A helix-turn-helix transcriptional regulator from Staphylococcaceae presents a chemically mixed surface, with charged, aromatic and aliphatic side chains spread over helices and loops. A binder must cover nonpolar groups without stripping water from nearby charges that it cannot pair. The candidate here is a 90-residue minibinder. All structures and binding effects described below are computed, not measured.

Target sequence: MTELTLKEWRSRRNLTQPELAKRVGISPSTYNIWENNPEIIKPKDAFKIAKALMVSIDEIIFLKEESYFKYVLVEDKEKVAT

Starting binder sequence: SKKSLEEIASLLSEKIDKMIKLGYNLKKLKRLINKNSNDENAFFRDYLALRRAVRKIKAEAEASSDKDEELFETIEELEEIFEDFEDYPN

Each mutant is made from the working design, the best sequence up to that point, and is compared with it. The first working design is the starting sequence, which cannot be placed reliably on the target. Residues belong to the binder unless assigned to the target.

## Mutant 1

Lys27Ser + Lys28Glu + Glu73Lys leaves predicted affinity about the same. Neither Ser27 and Glu28 in helix 2 nor Lys73 in helix 4 makes a persistent contact with the target, so the rearranged charges appear to supply no anchor. The starting sequence is retained.

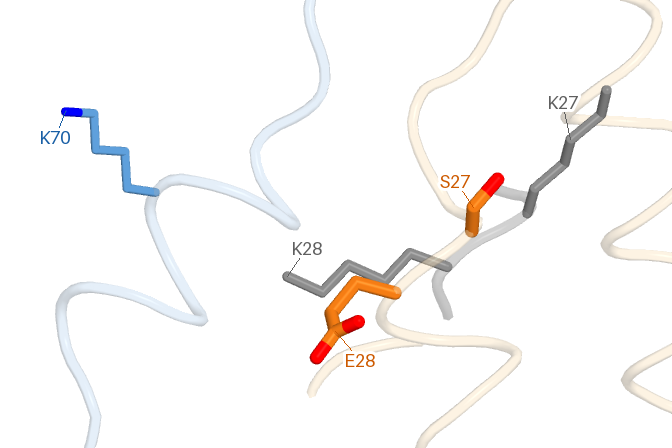
Lys28Glu and Lys27Ser are shown with target Lys70, with old side chains in gray, new ones in orange and target residues in blue. These views use one predicted model apiece and draw its polar contacts as dashes; a bond that most other predictions lack is treated as absent in the text.

## Mutant 2

With Lys28Glu + Glu86Lys + Pro89Val, predicted binding is far stronger. The complex now has a defined arrangement: in helix 4, Lys86 rests against target Phe47, and Val89 against target Pro43, Lys44 and Phe47. Glu28 only grazes target Lys70.

Valine and the methylene groups of lysine plausibly suit this largely nonpolar patch. Lys28Glu also occurs in mutant 1, which points toward helix 4 as the source of the gain, although no substitution is isolated. All three enter the working design.

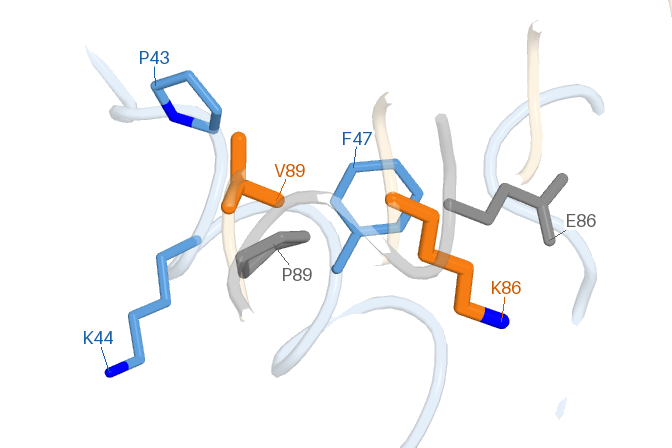
Pro89Val and Glu86Lys are shown with target Pro43, Lys44 and Phe47.

## Mutant 3

Asn25His + Glu40Tyr + Arg52Lys sharply decreases predicted affinity. In helix 3, Arg52 forms a salt bridge with target Glu3, whereas the shorter Lys52 finds no lasting partner. Loop residue 25 trades packing against target Val72 for a glancing contact with target Glu78, while residue 40 stays against target Pro43. The binder shifts, separating Tyr47 from target Phe47, and Leu48 and Arg51 from target Ile57. The lost salt bridge may contribute, but the three effects cannot be separated. None of the substitutions is kept.

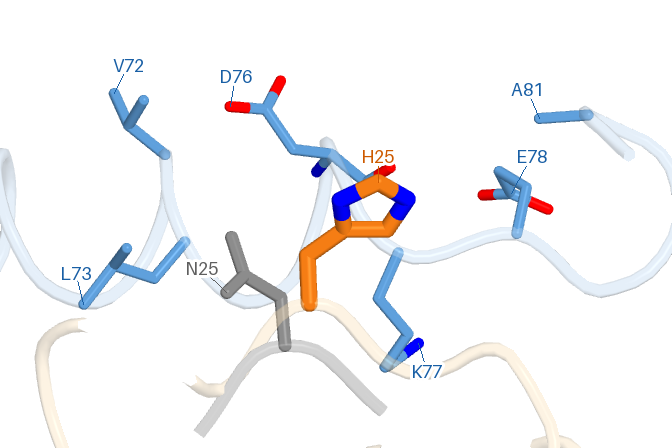
Asn25His is shown with target residues including Val72, Asp76 and Glu78.

## Mutant 4

Phe44Tyr, in helix 3, makes predicted binding weaker. Phe44 lies against target Pro43, Ala46 and Ile57, and tyrosine keeps only the first of these contacts, perhaps because its hydroxyl is costly to bury among nonpolar groups. The binder moves, gaining contacts with target Lys42, Tyr68 and the Leu63 backbone, but losing packing by Arg45, Tyr47 and Leu48 against target Leu63, Phe47 and Ile57, respectively. Phe44 stays.

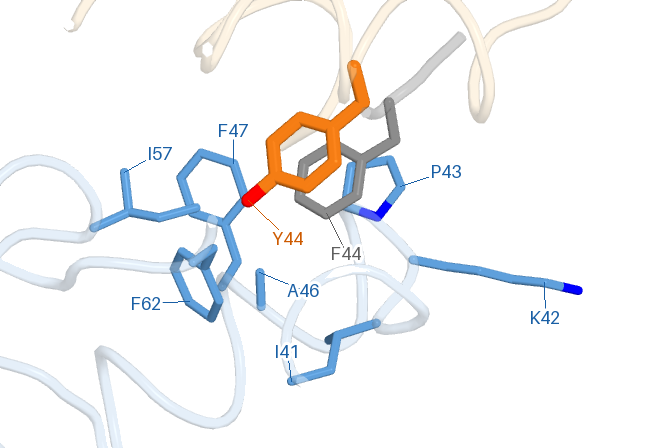
Phe44Tyr is shown with target residues including Pro43, Ala46 and Ile57.

## Mutant 5

Predicted affinity after Glu40Ala is essentially unchanged. Shortening this helix 3 side chain removes most of its contact with target Pro43. As the binder repositions, Asn41 meets target Lys42 and Arg55 forms a salt bridge with target Asp58, while Phe44 and Leu48 leave target Ile57. These gains and losses may offset one another. The working design keeps Glu40.

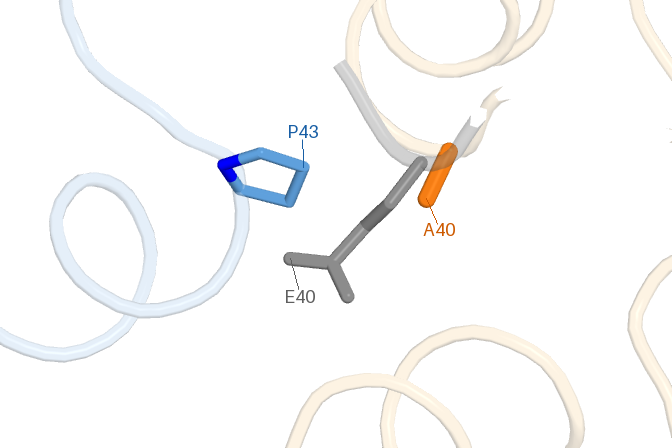
Glu40Ala is shown with target Pro43.

## Mutant 6

Leu32Gln, in helix 2, increases predicted affinity. Leucine only brushes target Tyr71, but glutamine settles against it, and its amide may be better suited to a partly exposed tyrosine. The binder also shifts, pairing Arg55 with target Asp58 while Phe44 and Leu48 leave target Ile57 and Tyr47 leaves target Phe47. A similar exchange brings no gain in mutant 5, so that salt bridge alone is an unlikely explanation. Gln32 is carried forward.

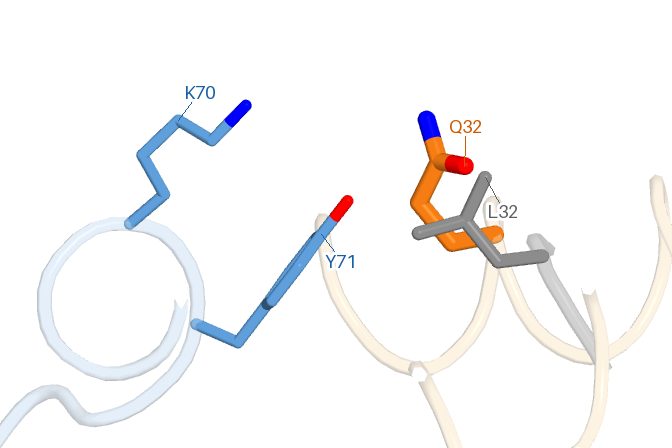
Leu32Gln is shown with target Lys70 and Tyr71.

## Mutant 7

Leu26Phe + Ala49Gly + Lys86Arg has little effect on predicted binding. Loop residue 26 makes no sustained target contact in either form, and Arg86 lies against target Phe47 as lysine does. In helix 3, Gly49 gives up alanine's packing against target Tyr71 and only skims that residue and target Tyr68, while Val89 gains contact with target Lys44. The combination seems tolerated but is not adopted.

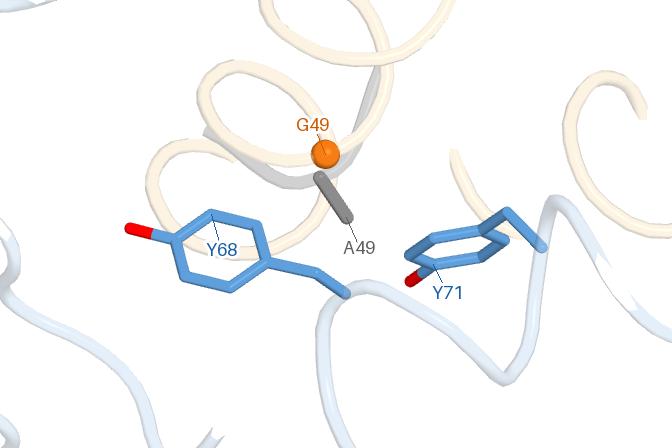
Ala49Gly is shown with target Tyr68 and Tyr71.

## Mutant 8

For Phe44Ala + Lys56Phe + Glu60Asp, all in helix 3, predicted binding is far weaker. No reliable bound arrangement remains. In the working design, Phe44 covers target Lys42, Pro43 and Ala46, Lys56 meets target Val72, and Glu60 just reaches target Val74. Removing the ring at position 44 is a plausible cause, given mutant 4, but the other substitutions may contribute. The mutant is discarded.

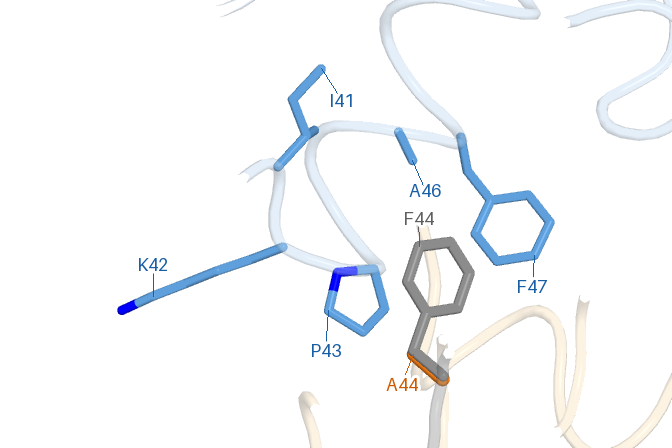
Phe44Ala is shown overlaid on the earlier design's pose, with target residues including Lys42, Pro43 and Ala46.

## Mutant 9

Arg45Ile leaves predicted affinity at about the same level. This helix 3 arginine donates a hydrogen bond to the backbone of target Glu39 and leans on target Leu63. Isoleucine preserves only the packing, which suggests that the hydrogen bond and positive charge are dispensable. The working design is unchanged.

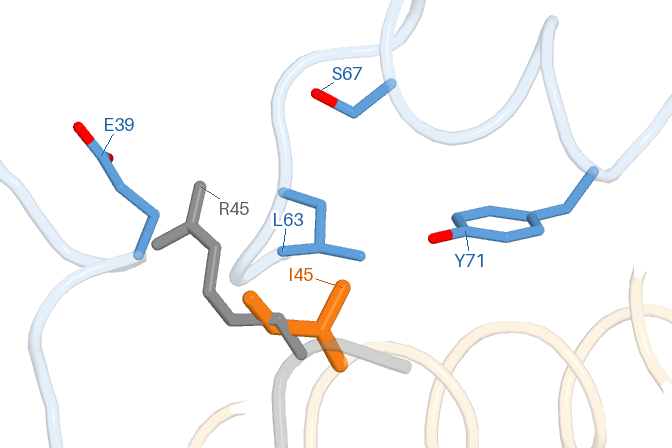
Arg45Ile is shown with target Glu39, Leu63, Ser67 and Tyr71.

## Mutant 10

Gly23Arg + Asn41Leu + Ala53Asp causes a large decrease in predicted affinity, and the binder can no longer be placed with confidence. Beforehand, loop residue Gly23 lightly contacts target Glu75. In helix 3, Asn41 grazes target Lys42 and Pro43, and Ala53 sits against target Val72. A carboxylate beside that valine could be unfavorable, as could the loss of a flexible loop glycine, but the cause is unresolved. All three are rejected.

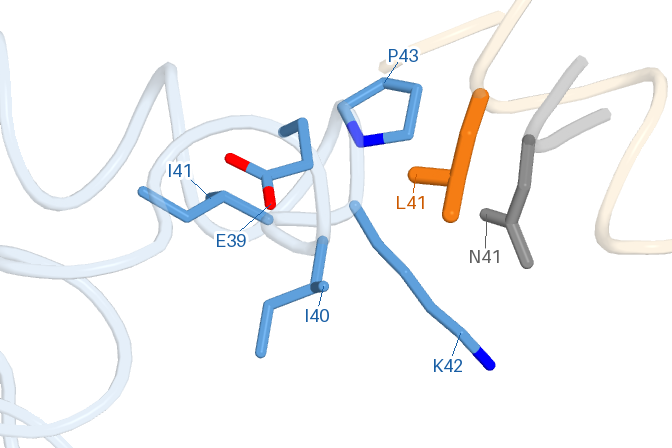
Asn41Leu is shown with target residues Glu39 through Pro43.

## Mutant 11

With Val89Glu, predicted binding becomes far weaker. Val89 fits against target Pro43 and Phe47, whereas the glutamate mutant has no dependable bound position. The likely cost is that of placing a charge against two nonpolar rings that cannot replace its surrounding water. Val89 is retained.

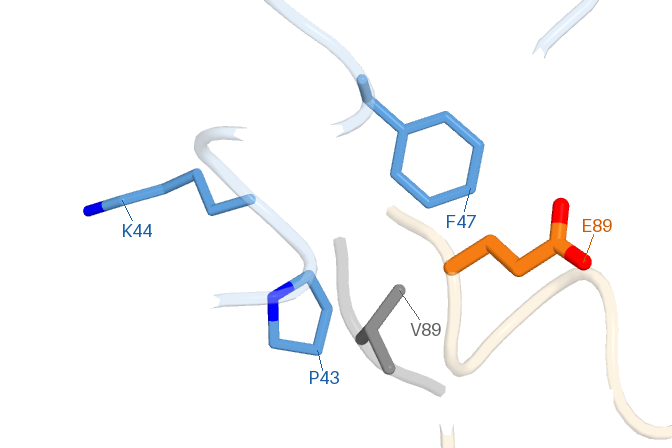
Val89Glu is shown with target Pro43, Lys44 and Phe47.

## Mutant 12

Gln32Met + Asp46Asn + Lys86Ile decreases predicted affinity. Target Tyr71 loses both its packing with residue 32 and its faint contact with residue 46 in helix 3. Ile86 still meets target Phe47. New contacts of Phe44 with target Phe47 and Ile57, and of Leu48 with target Ile57, evidently do not compensate. A cost for removing Gln32 would agree with mutant 6, although it is not isolated here. The mutant is set aside.

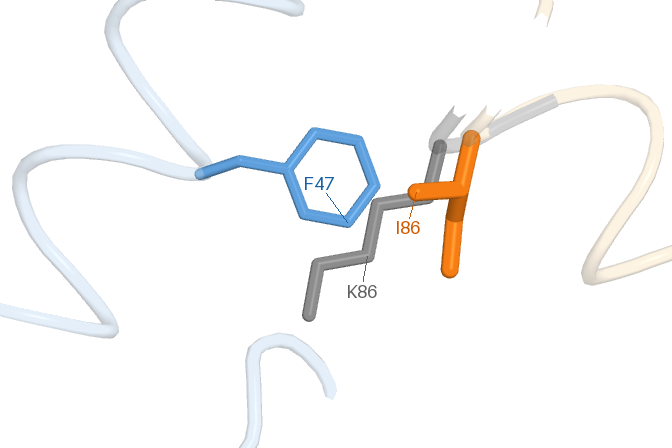
Lys86Ile is shown with target Phe47.

## Mutant 13

Predicted binding with Arg55His is weaker. From helix 3, Arg55 lies along target Met1 and forms salt bridges with target Glu3 and Asp58. Histidine still contacts the methionine and hydrogen-bonds to the aspartate, but it is shorter and mostly neutral, and both salt bridges disappear. That loss probably outweighs the added packing of Phe44 and Leu48 against target Ile57 and of Arg51 against target Asp58. Arg55 stays.

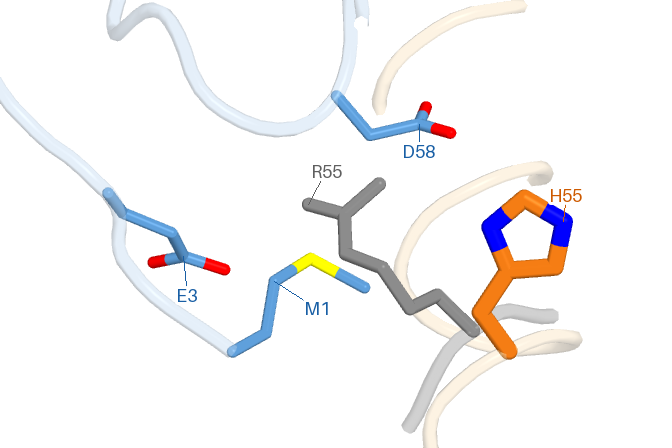
Arg55His is shown with target Met1, Glu3 and Asp58.

## Mutant 14

With Arg45Pro, predicted affinity increases. Proline keeps the contact with target Leu63 and gives up the hydrogen bond to target Glu39. Elsewhere, Asn41 meets target Lys42, Phe44 regains target Ile57, and Asp46 hydrogen-bonds to target Tyr71, while Glu40 leaves target Pro43 and Arg55 loses its salt bridge to target Asp58.

Isoleucine makes the same local exchange without benefit, so removing arginine is probably not sufficient. Proline often disrupts helices, but near the start of helix 3 its constrained backbone may position the neighboring residues favorably. Pro45 joins the working design.

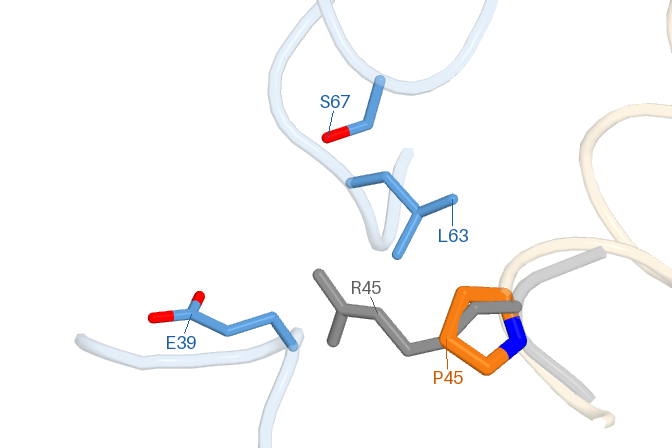
Arg45Pro is shown with target Glu39, Leu63 and Ser67.

## Mutant 15

Val89Met greatly decreases predicted affinity. Methionine still reaches target Pro43 and Phe47 and adds target Lys44, so the local contacts do not explain the result. Its longer chain may disturb the seating of helix 3: Phe44 and Leu48 leave target Ile57, and Asp46 loses its hydrogen bond to target Tyr71, although Glu40 returns to target Pro43 and Arg55 again pairs with target Asp58. Valine is kept.

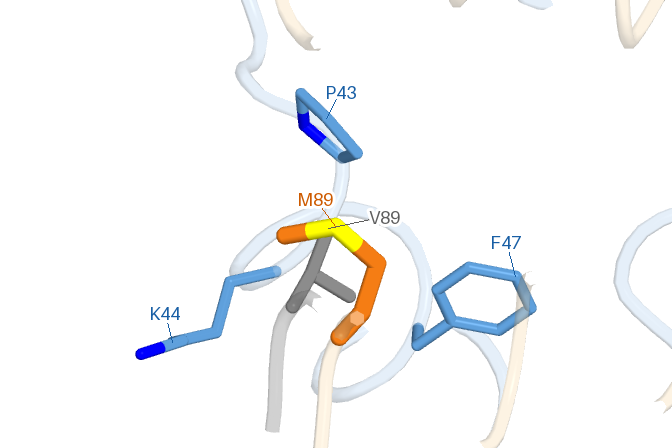
Val89Met is shown with target Pro43, Lys44 and Phe47.

## Mutant 16

Lys27Ser alone makes no appreciable difference to predicted binding. Neither side chain engages the target consistently from this helix 2 position. The hydrogen bond between Asp46 and target Tyr71 is lost, which suggests that it contributes little by itself. Lys27 remains.

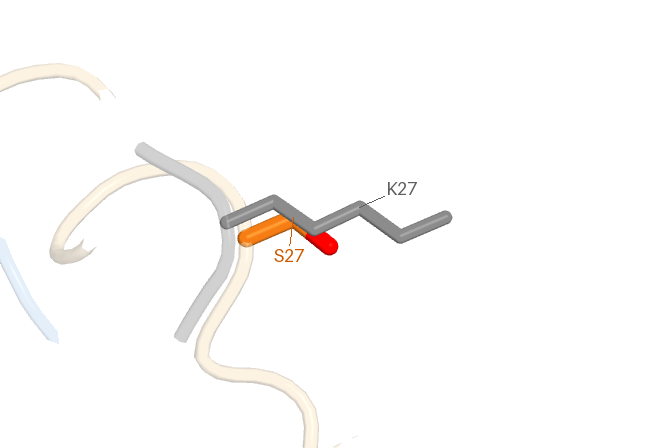
Lys27Ser is shown, with no target residue close enough to be drawn.

## Final design and target preferences

The best design overall is mutant 14, which carries Lys28Glu + Leu32Gln + Arg45Pro + Glu86Lys + Pro89Val relative to the start. Its predicted binding is far stronger than that of the starting sequence, and its interface is modelled with confidence.

Final binder sequence: SKKSLEEIASLLSEKIDKMIKLGYNLKELKRQINKNSNDENAFFPDYLALRRAVRKIKAEAEASSDKDEELFETIEELEEIFEDFKDYVN

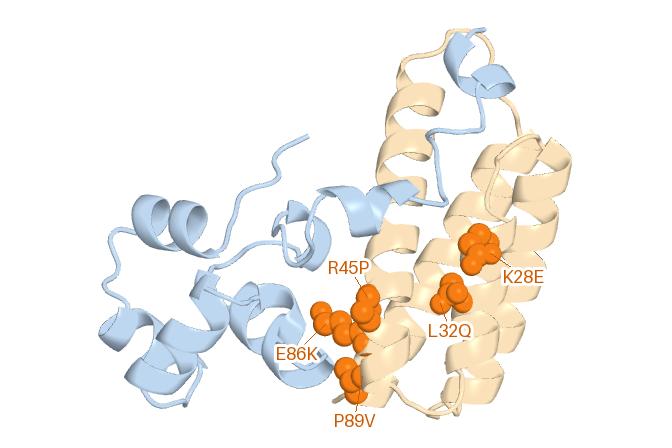
The final complex is shown with the target in pale blue, the binder in pale orange and side chains that differ from the start as orange spheres.

The predictions favor a binder whose helix 3 offers a nonpolar stretch followed by a basic one. Phe44, Pro45, Tyr47, Leu48 and Ala49 together cover target Pro43, Ala46, Phe47, Ile57, Phe62, Leu63 and Tyr68. Arg51, Arg52 and Arg55 then supply long, positive side chains for target Asp58, Glu65 and Glu3. From helix 4, Phe85, Lys86 and Val89 gather around target Phe47, with a compact nonpolar residue preferred at position 89. In helix 2, Glu28 and Leu29 contact target Tyr71, and glutamine is favored over leucine at position 32, although it is not among the final contacts.

Positions 27 and 40 tolerate the smaller residues tried, and position 45 accepts isoleucine but does best with proline. The predictions argue against adding a hydroxyl to Phe44, replacing Arg55 with histidine, and placing an acidic or longer side chain at position 89. Less certainly, because the evidence comes from combined substitutions, they also disfavor removing the ring at position 44, shortening Arg52 and putting an acid at position 53.